# Fitting a helical minibinder to a CZB domain

The site on this CZB domain-containing protein from Bacteroidota posed a mixed chemical problem. Its helices exposed aromatic and aliphatic side chains among charged ones, so a binder had to cover greasy surface without stranding charges away from water.

Target sequence: MTTVDFSTARFKHLNWKFRIRNFLDGKETLTAEQAVSHHHCDLGKWFYAEGKVKYGHLPSMQAFEVEHEKLHTTVKEIQQAKTKGELAKAEGLYKDLTKMSDKIVGYLTEAEKAING

Starting minibinder, 68 residues: DNHSIEEIAKAIIKILDGILRILEVMIIKNDDDDDEILKIFMKLLKIVQKLKEKLKKMLEKMKKQKKQ

This is the structural model for those sequences.
């Protein structure tokens, strides 16, 4: 078994998504720092330090990288829309985020199967 | 004995992994801003993840002690 724990990676992602839900509901604040690039979130830090180096050759991890970058672009748009009071736009973007999350979870699971069998 | 406890902990971790995957799917499929079920599943996910992490740390301590 490698040092990579894909269950923790999926957890980090879902926990981050839930915090964005809380931001939209007015239960948490989300600063520009917290909406940081895909390199600076907990999942991104893991991926660029270890995941890409070890498993970047896997098609599922390549797809994960692309979708993760799109996800962070969408998070920035959600933060901006909420700040401007454009709540319907923010909710629509969050539905897009949910679709990206399903893909991300799926890509991490595919990579886990390819590595662990 | 410690060997039996180690095997039980490994078995529990496998069960927790299965539960985590089910919760992950349910969280994604039930993503709604007013869904109290989503909140419950997210709370459960956090609890189960923390329990898994505690058991893994326990196993690591047992292995480092090199029990015979």
């Amino acid at each position: 078994m490698t040092t990579v724990d894909f269950s923790t990676a999926r957890f980090k992602h879902l926990n981050w998504k839930f915090r964005i839900r809380n931001f939209l509901d007015g239960k948490e604040t989300l600063t520009a720092e917290q909406a940081v690039s895909h390199h600076h979130c907990d999942l991104g830090k893991w991926f660029y330090a270890e995941g890409k180096v070890k498993y970047g050759h896997l098609p599922s991890m390549q797809a994960f990288e692309v979708e993760h970058e799109k996800l962070h672009t969408t998070v920035k748009e959600i933060q901006q829309a909420k700040t401007k009071g454009e709540l319907a736009k923010a909710e629509g973007l969050y539905k897009d985020l949910t679709k990206m999350s399903d893909k991300i979870v799926g890509y991490l699971t595919e990579a886990e199967k390819a590595i662990n069998g | 004995d410690n060997h039996s406890i180690e095997e039980i902990a490994k078995a529990i971790i496998k069960i927790l992994d299965g539960i985590l995957r089910i919760l992950e799917v349910m969280i994604i499929k039930n993503d709604d801003d007013d869904d109290e079920i989503l909140k419950i599943f997210m709370k459960l996910l956090k609890i189960v993840q923390k329990l898994k992490e505690k058991l893994k740390k326990m196993l690591e301590k047992m292995k480092k002690q090199k029990k015979q």

All structures and binding outcomes here were computed, and none was measured. Each mutant was compared with its parent, the best design up to that point. Target residues are labelled as such, and all others belong to the binder.

Mutant 1 was L20I/K29A/Q49K. In the first helix, Leu20 grazed target Ser7 and Lys29 had no regular partner; in the second, Gln49 hydrogen-bonded to target Thr8 and lay against target Phe11. The changes seemed to hurt predicted binding and were dropped. The mutant could not be placed reliably, leaving the cause unclear.

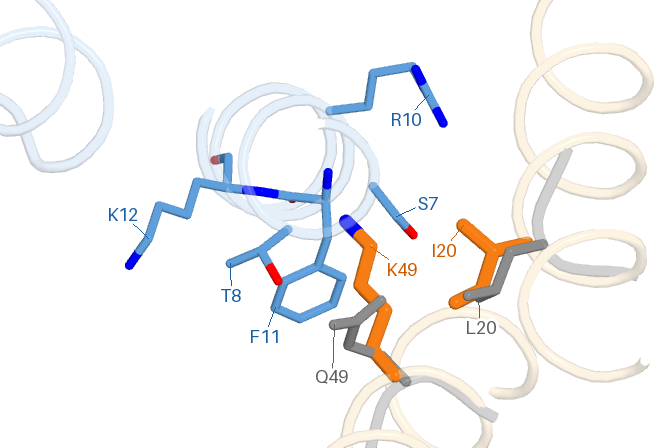
Q49K and L20I on the parent's pose near target Ser7, Thr8 and Phe11, with old side chains gray, new ones orange and target residues blue. Throughout, dashed lines are the polar contacts of just the one model drawn; the text follows the consensus of the predictions, so the two can differ.

Mutant 2 was D35R/L38Y/K46E, all in the second helix. Asp35 and Leu38 made no lasting contact, while Lys46 rested on target Phe11. Binding was predicted to improve, and this became the parent. Arg35 formed a salt bridge with target Asp25 and lay against target Arg21 despite their like charge. Tyr38 covered target Phe18 and Arg21, and Glu46 stayed on target Phe11. The wider interface probably explained the gain.

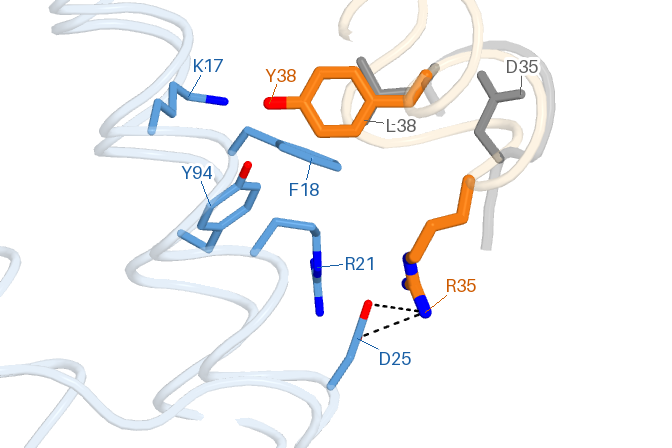
L38Y and D35R beside target Phe18, Arg21 and Asp25.

Mutant 3 was D17N/K39D. Asp17 had no regular partner, and Lys39 lay on target Phe18, close to the positive target Lys27. The computed call was a gain, and both changes were kept. Asp39 held the ring contact and paired with target Lys27, while Asn17 brushed target Ser7. Relief of repulsion may have outweighed contacts lost elsewhere, with target Asp102 and Thr98.

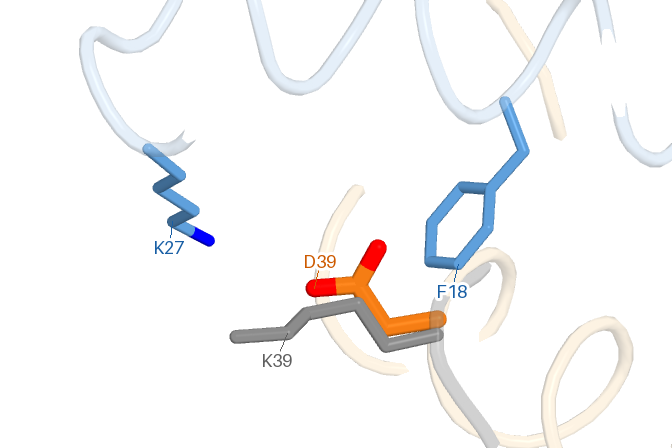
K39D beside target Phe18 and Lys27.

Mutant 4 was L20Y/D32E/R35E. Leu20 grazed target Ser7, Asp32 in the loop touched target Thr98, and Arg35 engaged target Arg21 and Asp25. The changes seemed to hurt predicted binding badly, so the parent stayed. No dependable binding arrangement emerged. Placing an acid near target Asp25 was one plausible cause.

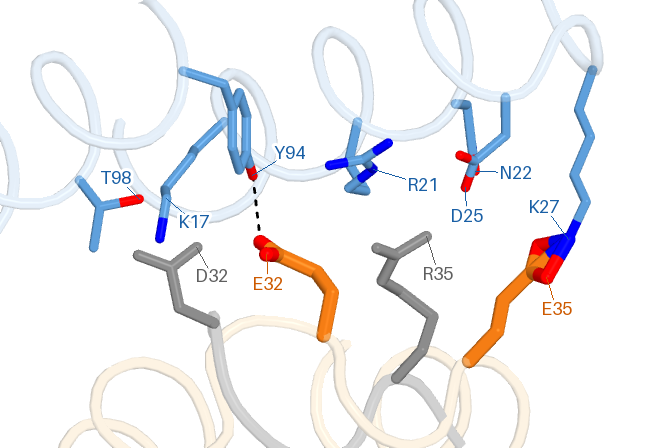
R35E and D32E near target Arg21, Asp25 and Thr98.

Mutant 5 was R21K/E46R/Q49R. The binder's Arg21 sat near target Arg10, Glu46 touched target Phe11, and Gln49 met target Thr8 and Phe11. Binding was expected to be compromised, and the set was discarded. Yet Arg46 added contacts with target Asn15 and Phe18, and Arg49 bonded to target Ser7 and Thr8. Lys52 lost its salt bridge to target Asp5, which perhaps cost more than those additions repaid.

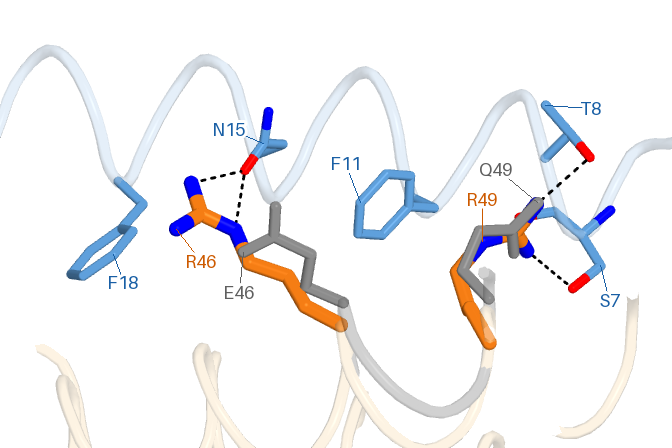
Q49R and E46R near target Ser7, Thr8, Phe11 and Asn15.

Mutant 6 was E24D/D32L/K50G. Glu24 lay across target Arg10 and Leu14, forming a salt bridge with the arginine; Asp32 touched target Thr98, and Lys50 had no regular partner. The computed call was a large loss, and the parent stood. The binder's placement became uncertain. Aspartate may have been too short to reach target Arg10, and glycine may have loosened the second helix.

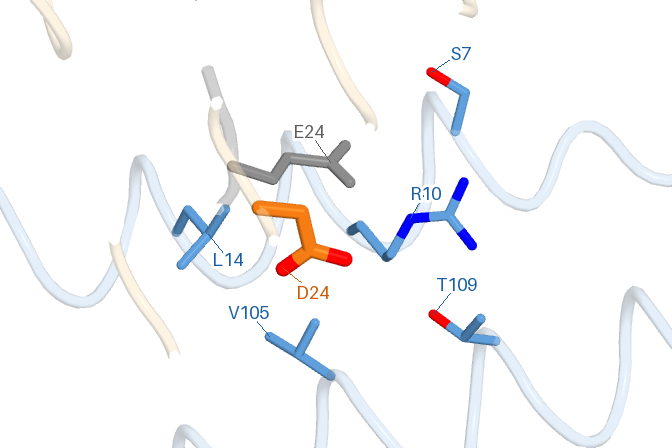
E24D on the parent's pose near target Arg10 and Leu14.

Mutant 7 was R21F/I27V/E46T. The binder's Arg21 faced the like charge of target Arg10, Ile27 grazed target Leu14, and Glu46 rested on target Phe11. The changes seemed to help predicted binding and were carried forward. Phe21 only brushed target Arg10, Val27 made no lasting contact, and Thr46 remained on target Phe11. Removing the repulsion may have contributed, as may a new contact between Ile28 and target Leu14.

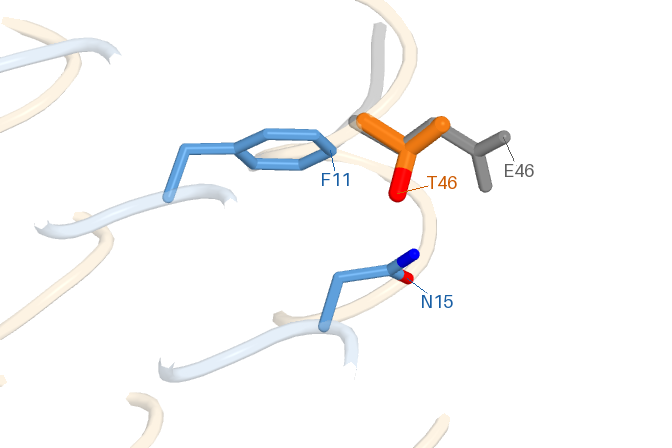
E46T beside target Phe11 and Asn15.

Mutant 8 was M26D/K52H. Met26 had no regular target partner, whereas Lys52 formed a salt bridge with target Asp5. Binding was predicted to be severely compromised, and neither change was kept. There was no trustworthy complex to inspect. Mostly neutral histidine would be a poor partner for aspartate, but Asp26 might also have destabilized the first helix.

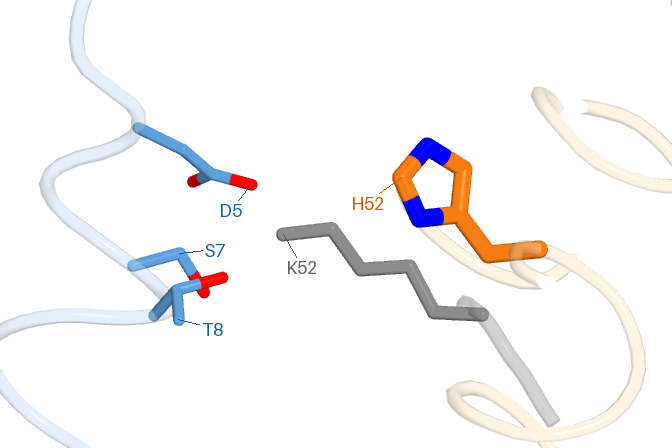
K52H on the parent's pose near target Asp5, Ser7 and Thr8.

Mutant 9 was F21Q/R35E/M42D. Phe21 brushed target Arg10, Arg35 engaged target Arg21 and Asp25, and Met42 nestled among target Leu14, Asn15 and Phe18. The computed call was a large loss, so the parent remained. The mutant found no convincing position. Burying a charge in methionine's greasy seat was a likely penalty, though the charge reversal near target Asp25 could have shared the blame.

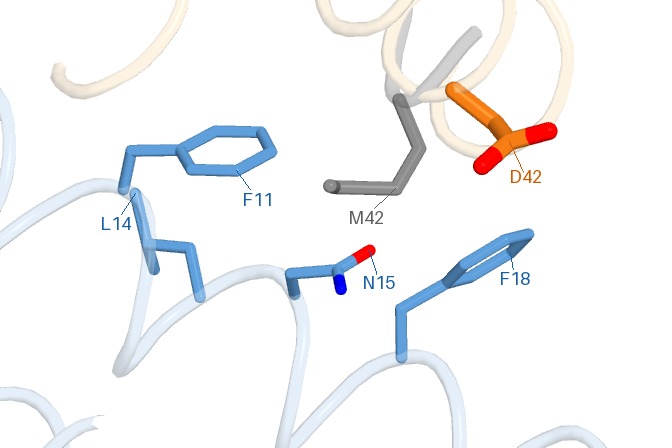
M42D on the parent's pose among target Phe11, Leu14, Asn15 and Phe18.

Mutant 10 was L20M/N30Y/D39V. Leu20 grazed target Ser7, Asn30 had no regular partner, and Asp39 met target Phe18 and Lys27. The changes seemed to help predicted binding, making this the parent. Met20 reached target Phe11, Tyr30 stayed off the interface, and Val39 kept target Phe18 but gave up the salt bridge. Flexible methionine's reach may have compensated for that, and for Ile28 and Leu45 slipping off target Leu14.

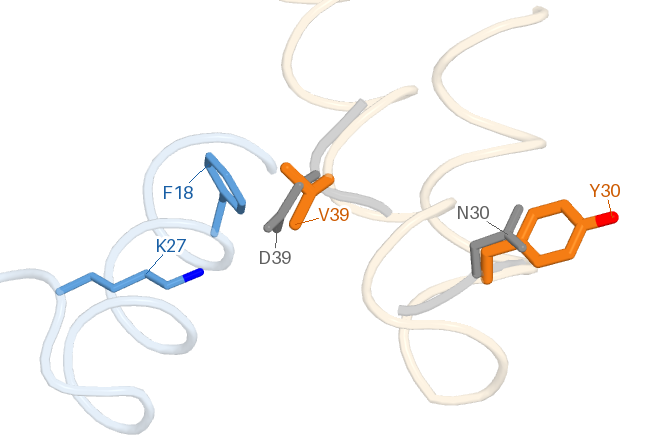
D39V and N30Y, shown with target Phe18 and Lys27.

Mutant 11 was M20L/Y38L/Q65E. Met20 lay on target Phe11, Tyr38 covered target Phe18 and Arg21, and Gln65 made no lasting contact. Binding was expected to suffer greatly, and the set was dropped. Leu20 merely grazed target Ser7, Leu38 kept target Phe18 but missed target Arg21, and Glu65 found no partner. Both leucines probably lacked the reach of the residues they replaced.

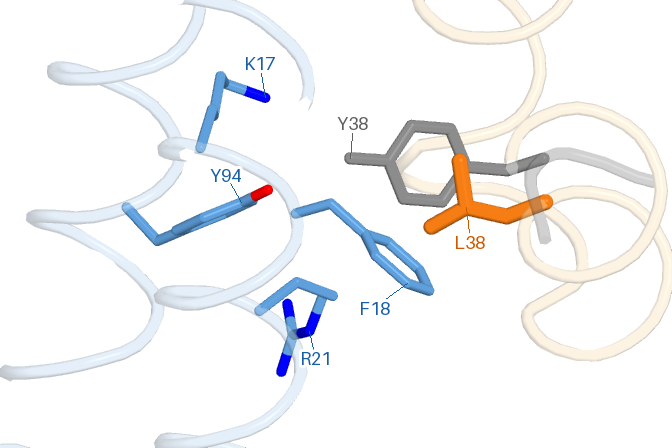
Y38L beside target Phe18 and Arg21.

Mutant 12 was V25K/V39D/Q49H. Val25 had no regular partner, Val39 touched target Phe18, and Gln49 met target Thr8 and Phe11. The computed call was essentially no change, so the parent stayed. Asp39 still touched target Phe18, and His49 lay against both of glutamine's partners without the hydrogen bond. These positions appeared tolerant, though a new bond from Arg35 to target Asn22 may have masked a cost.

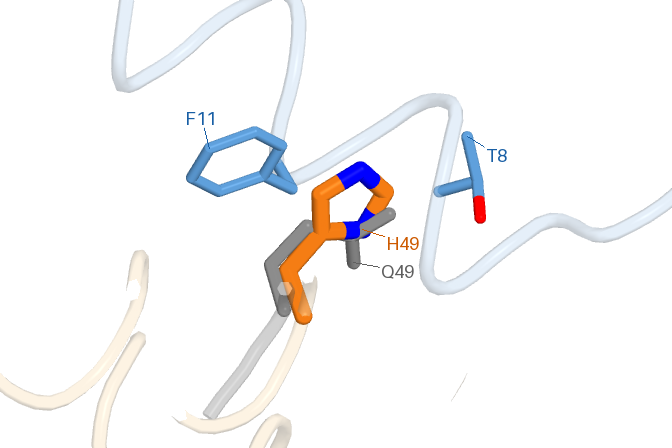
Q49H beside target Thr8 and Phe11.

Mutant 13 was E24Q/V39M/T46V. Glu24 paired with target Arg10 and touched target Leu14, while Val39 and Thr46 rested on target Phe18 and Phe11, respectively. The changes seemed to hurt predicted binding and were discarded. Met39 and Val46 kept the ring contacts. Gln24 traded the salt bridge for hydrogen bonds to target Arg10 and the backbone of target Ser7, suggesting that the charge itself mattered.

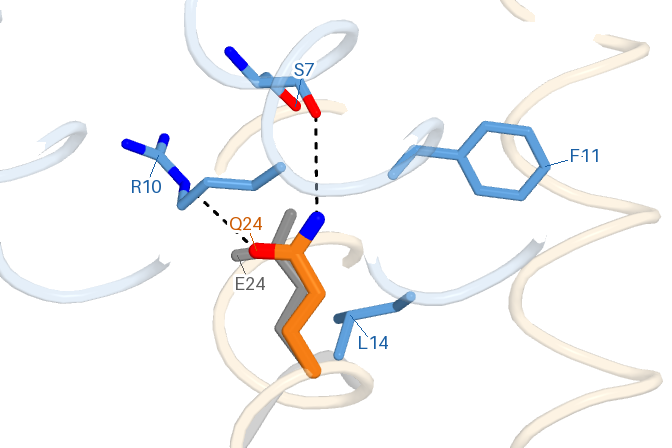
E24Q near target Ser7, Arg10 and Leu14.

Mutant 14 was D32Y/T46N/K52H. Asp32 skimmed target Tyr94 and Lys95, Thr46 touched target Phe11, and Lys52 bonded to target Asp5 and Thr8. Binding was predicted to be badly compromised, and the parent stood. Tyr32 spread over target Lys95, Thr98 and Lys99, and Asn46 added a bond to target Asn15. However, His52 disengaged, Met20 left target Phe11, and Gln49 lost its hydrogen bond. Loosening that end probably outweighed the additions.

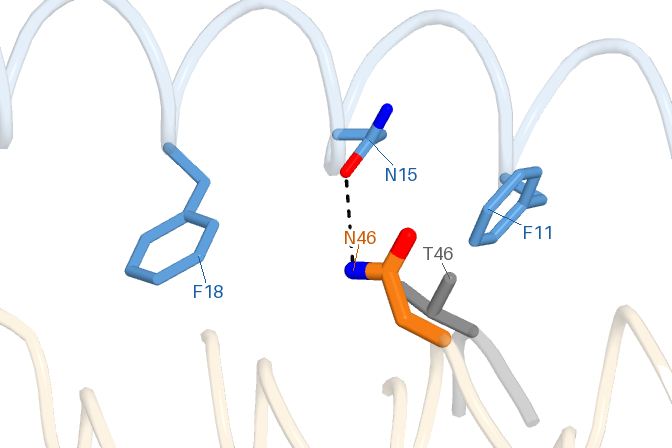
T46N near target Phe11, Asn15 and Phe18.

Mutant 15 was Q49A/K66L. Gln49 bonded to target Thr8 and touched target Phe11; Lys66 had no regular partner. The computed call was little change, and the parent was retained. Ala49 still touched the ring, while Glu53 took up a hydrogen bond to target Thr8. Glutamine thus looked dispensable, perhaps because a neighbor could stand in.

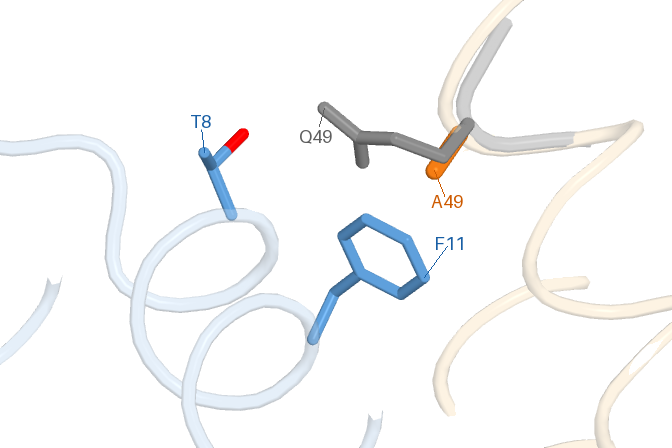
Q49A beside target Thr8 and Phe11.

Mutant 16 was F21T/V27I/K52H. Phe21 brushed target Arg10 and Thr109, Val27 grazed target Leu14, and Lys52 held target Asp5 and Thr8. The changes seemed to hurt predicted binding severely and were dropped. Thr21 lost contact, Ile27 behaved much like valine, and His52 only skimmed target Asp5 and Ser7. Met20 again left target Phe11. The recurring losses with K52H pointed to the missing salt bridge, although that change was never tested alone.

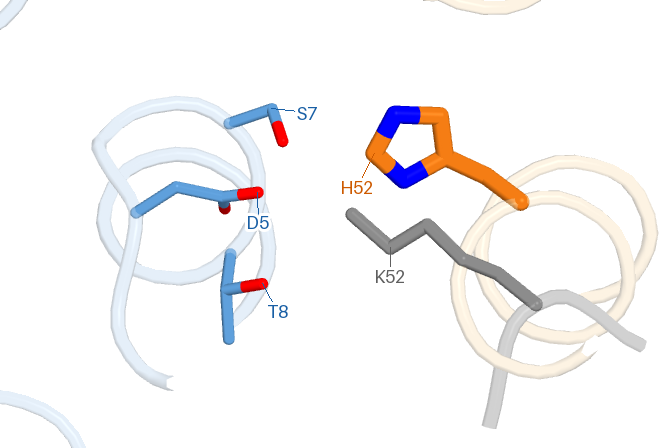
K52H near target Asp5, Ser7 and Thr8.

Mutant 17 was D31F/Q49A/K52M. Asp31, ending the first helix, paired with target Lys17 and hydrogen-bonded to target Tyr94. Gln49 met target Thr8 and Phe11, and Lys52 held target Asp5 and Thr8. Binding was expected to be far weaker, so the parent remained. Phe31 lay on target Leu14, Lys17 and Thr98, Met52 on target Val4, and Ala49 on target Phe11. Since Q49A had been tolerated, the likely cost lay in exchanging salt bridges for greasy contact.

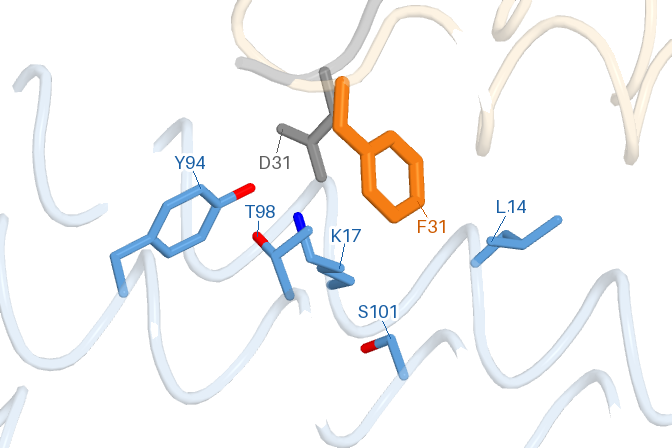
D31F among target Leu14, Lys17, Tyr94 and Thr98.

Mutant 18 was A9L/G18R/V39D. Ala9 and Gly18 made no lasting contact, and Val39 touched target Phe18. The computed call was about even, and the parent stayed. Leu9 and Arg18 found no partners, while Asp39 exchanged the ring contact for a salt bridge with target Lys27, apparently a fair trade.

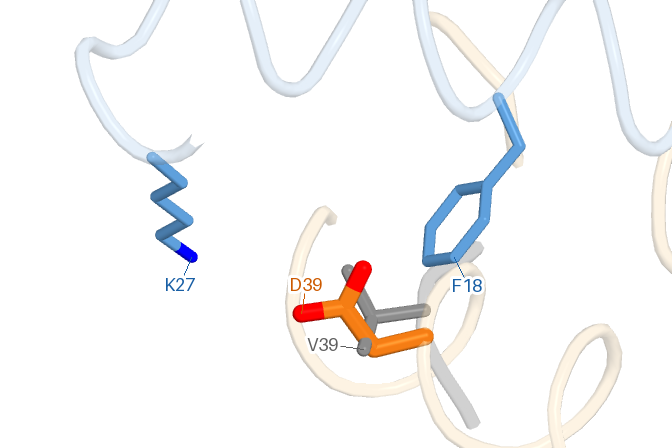
V39D beside target Phe18 and Lys27.

The best design overall was mutant 10, predicted to bind far better than the start, with a confidently modelled interface. Relative to the start, it carried D17N/L20M/R21F/I27V/N30Y/D35R/L38Y/K39V/K46T.

Final sequence: DNHSIEEIAKAIIKILNGIMFILEVMVIKYDDDDREIYVIFMKLLTIVQKLKEKLKKMLEKMKKQKKQ

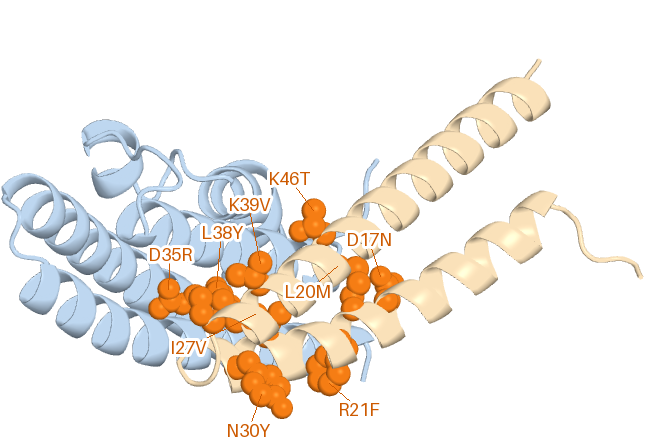
The final complex, with the target pale blue, the binder pale orange and side chains that differ from the start as orange spheres.

Because changes always came in groups, each position's preference remained an inference. The predictions favored broad, uncharged cover over target Phe11, Leu14 and Phe18: long, flexible side chains at Met20 and Met42, support from Leu45, and a large aromatic at Tyr38 reaching to target Arg21. Around that patch they favored matched charges: Glu24 for target Arg10, Asp31 for target Lys17, Arg35 for target Asp25, and Lys52, alongside the untested Lys56, for target Asp5.

Binder position 39 accepted valine or aspartate, and position 49 accepted glutamine, histidine or alanine, whereas mutants with lysine or arginine there fared worse. The predictions argued against an acid at binder position 35 or 42, against shortening or neutralizing Glu24, and most consistently against replacing Lys52, even when new contacts appeared elsewhere.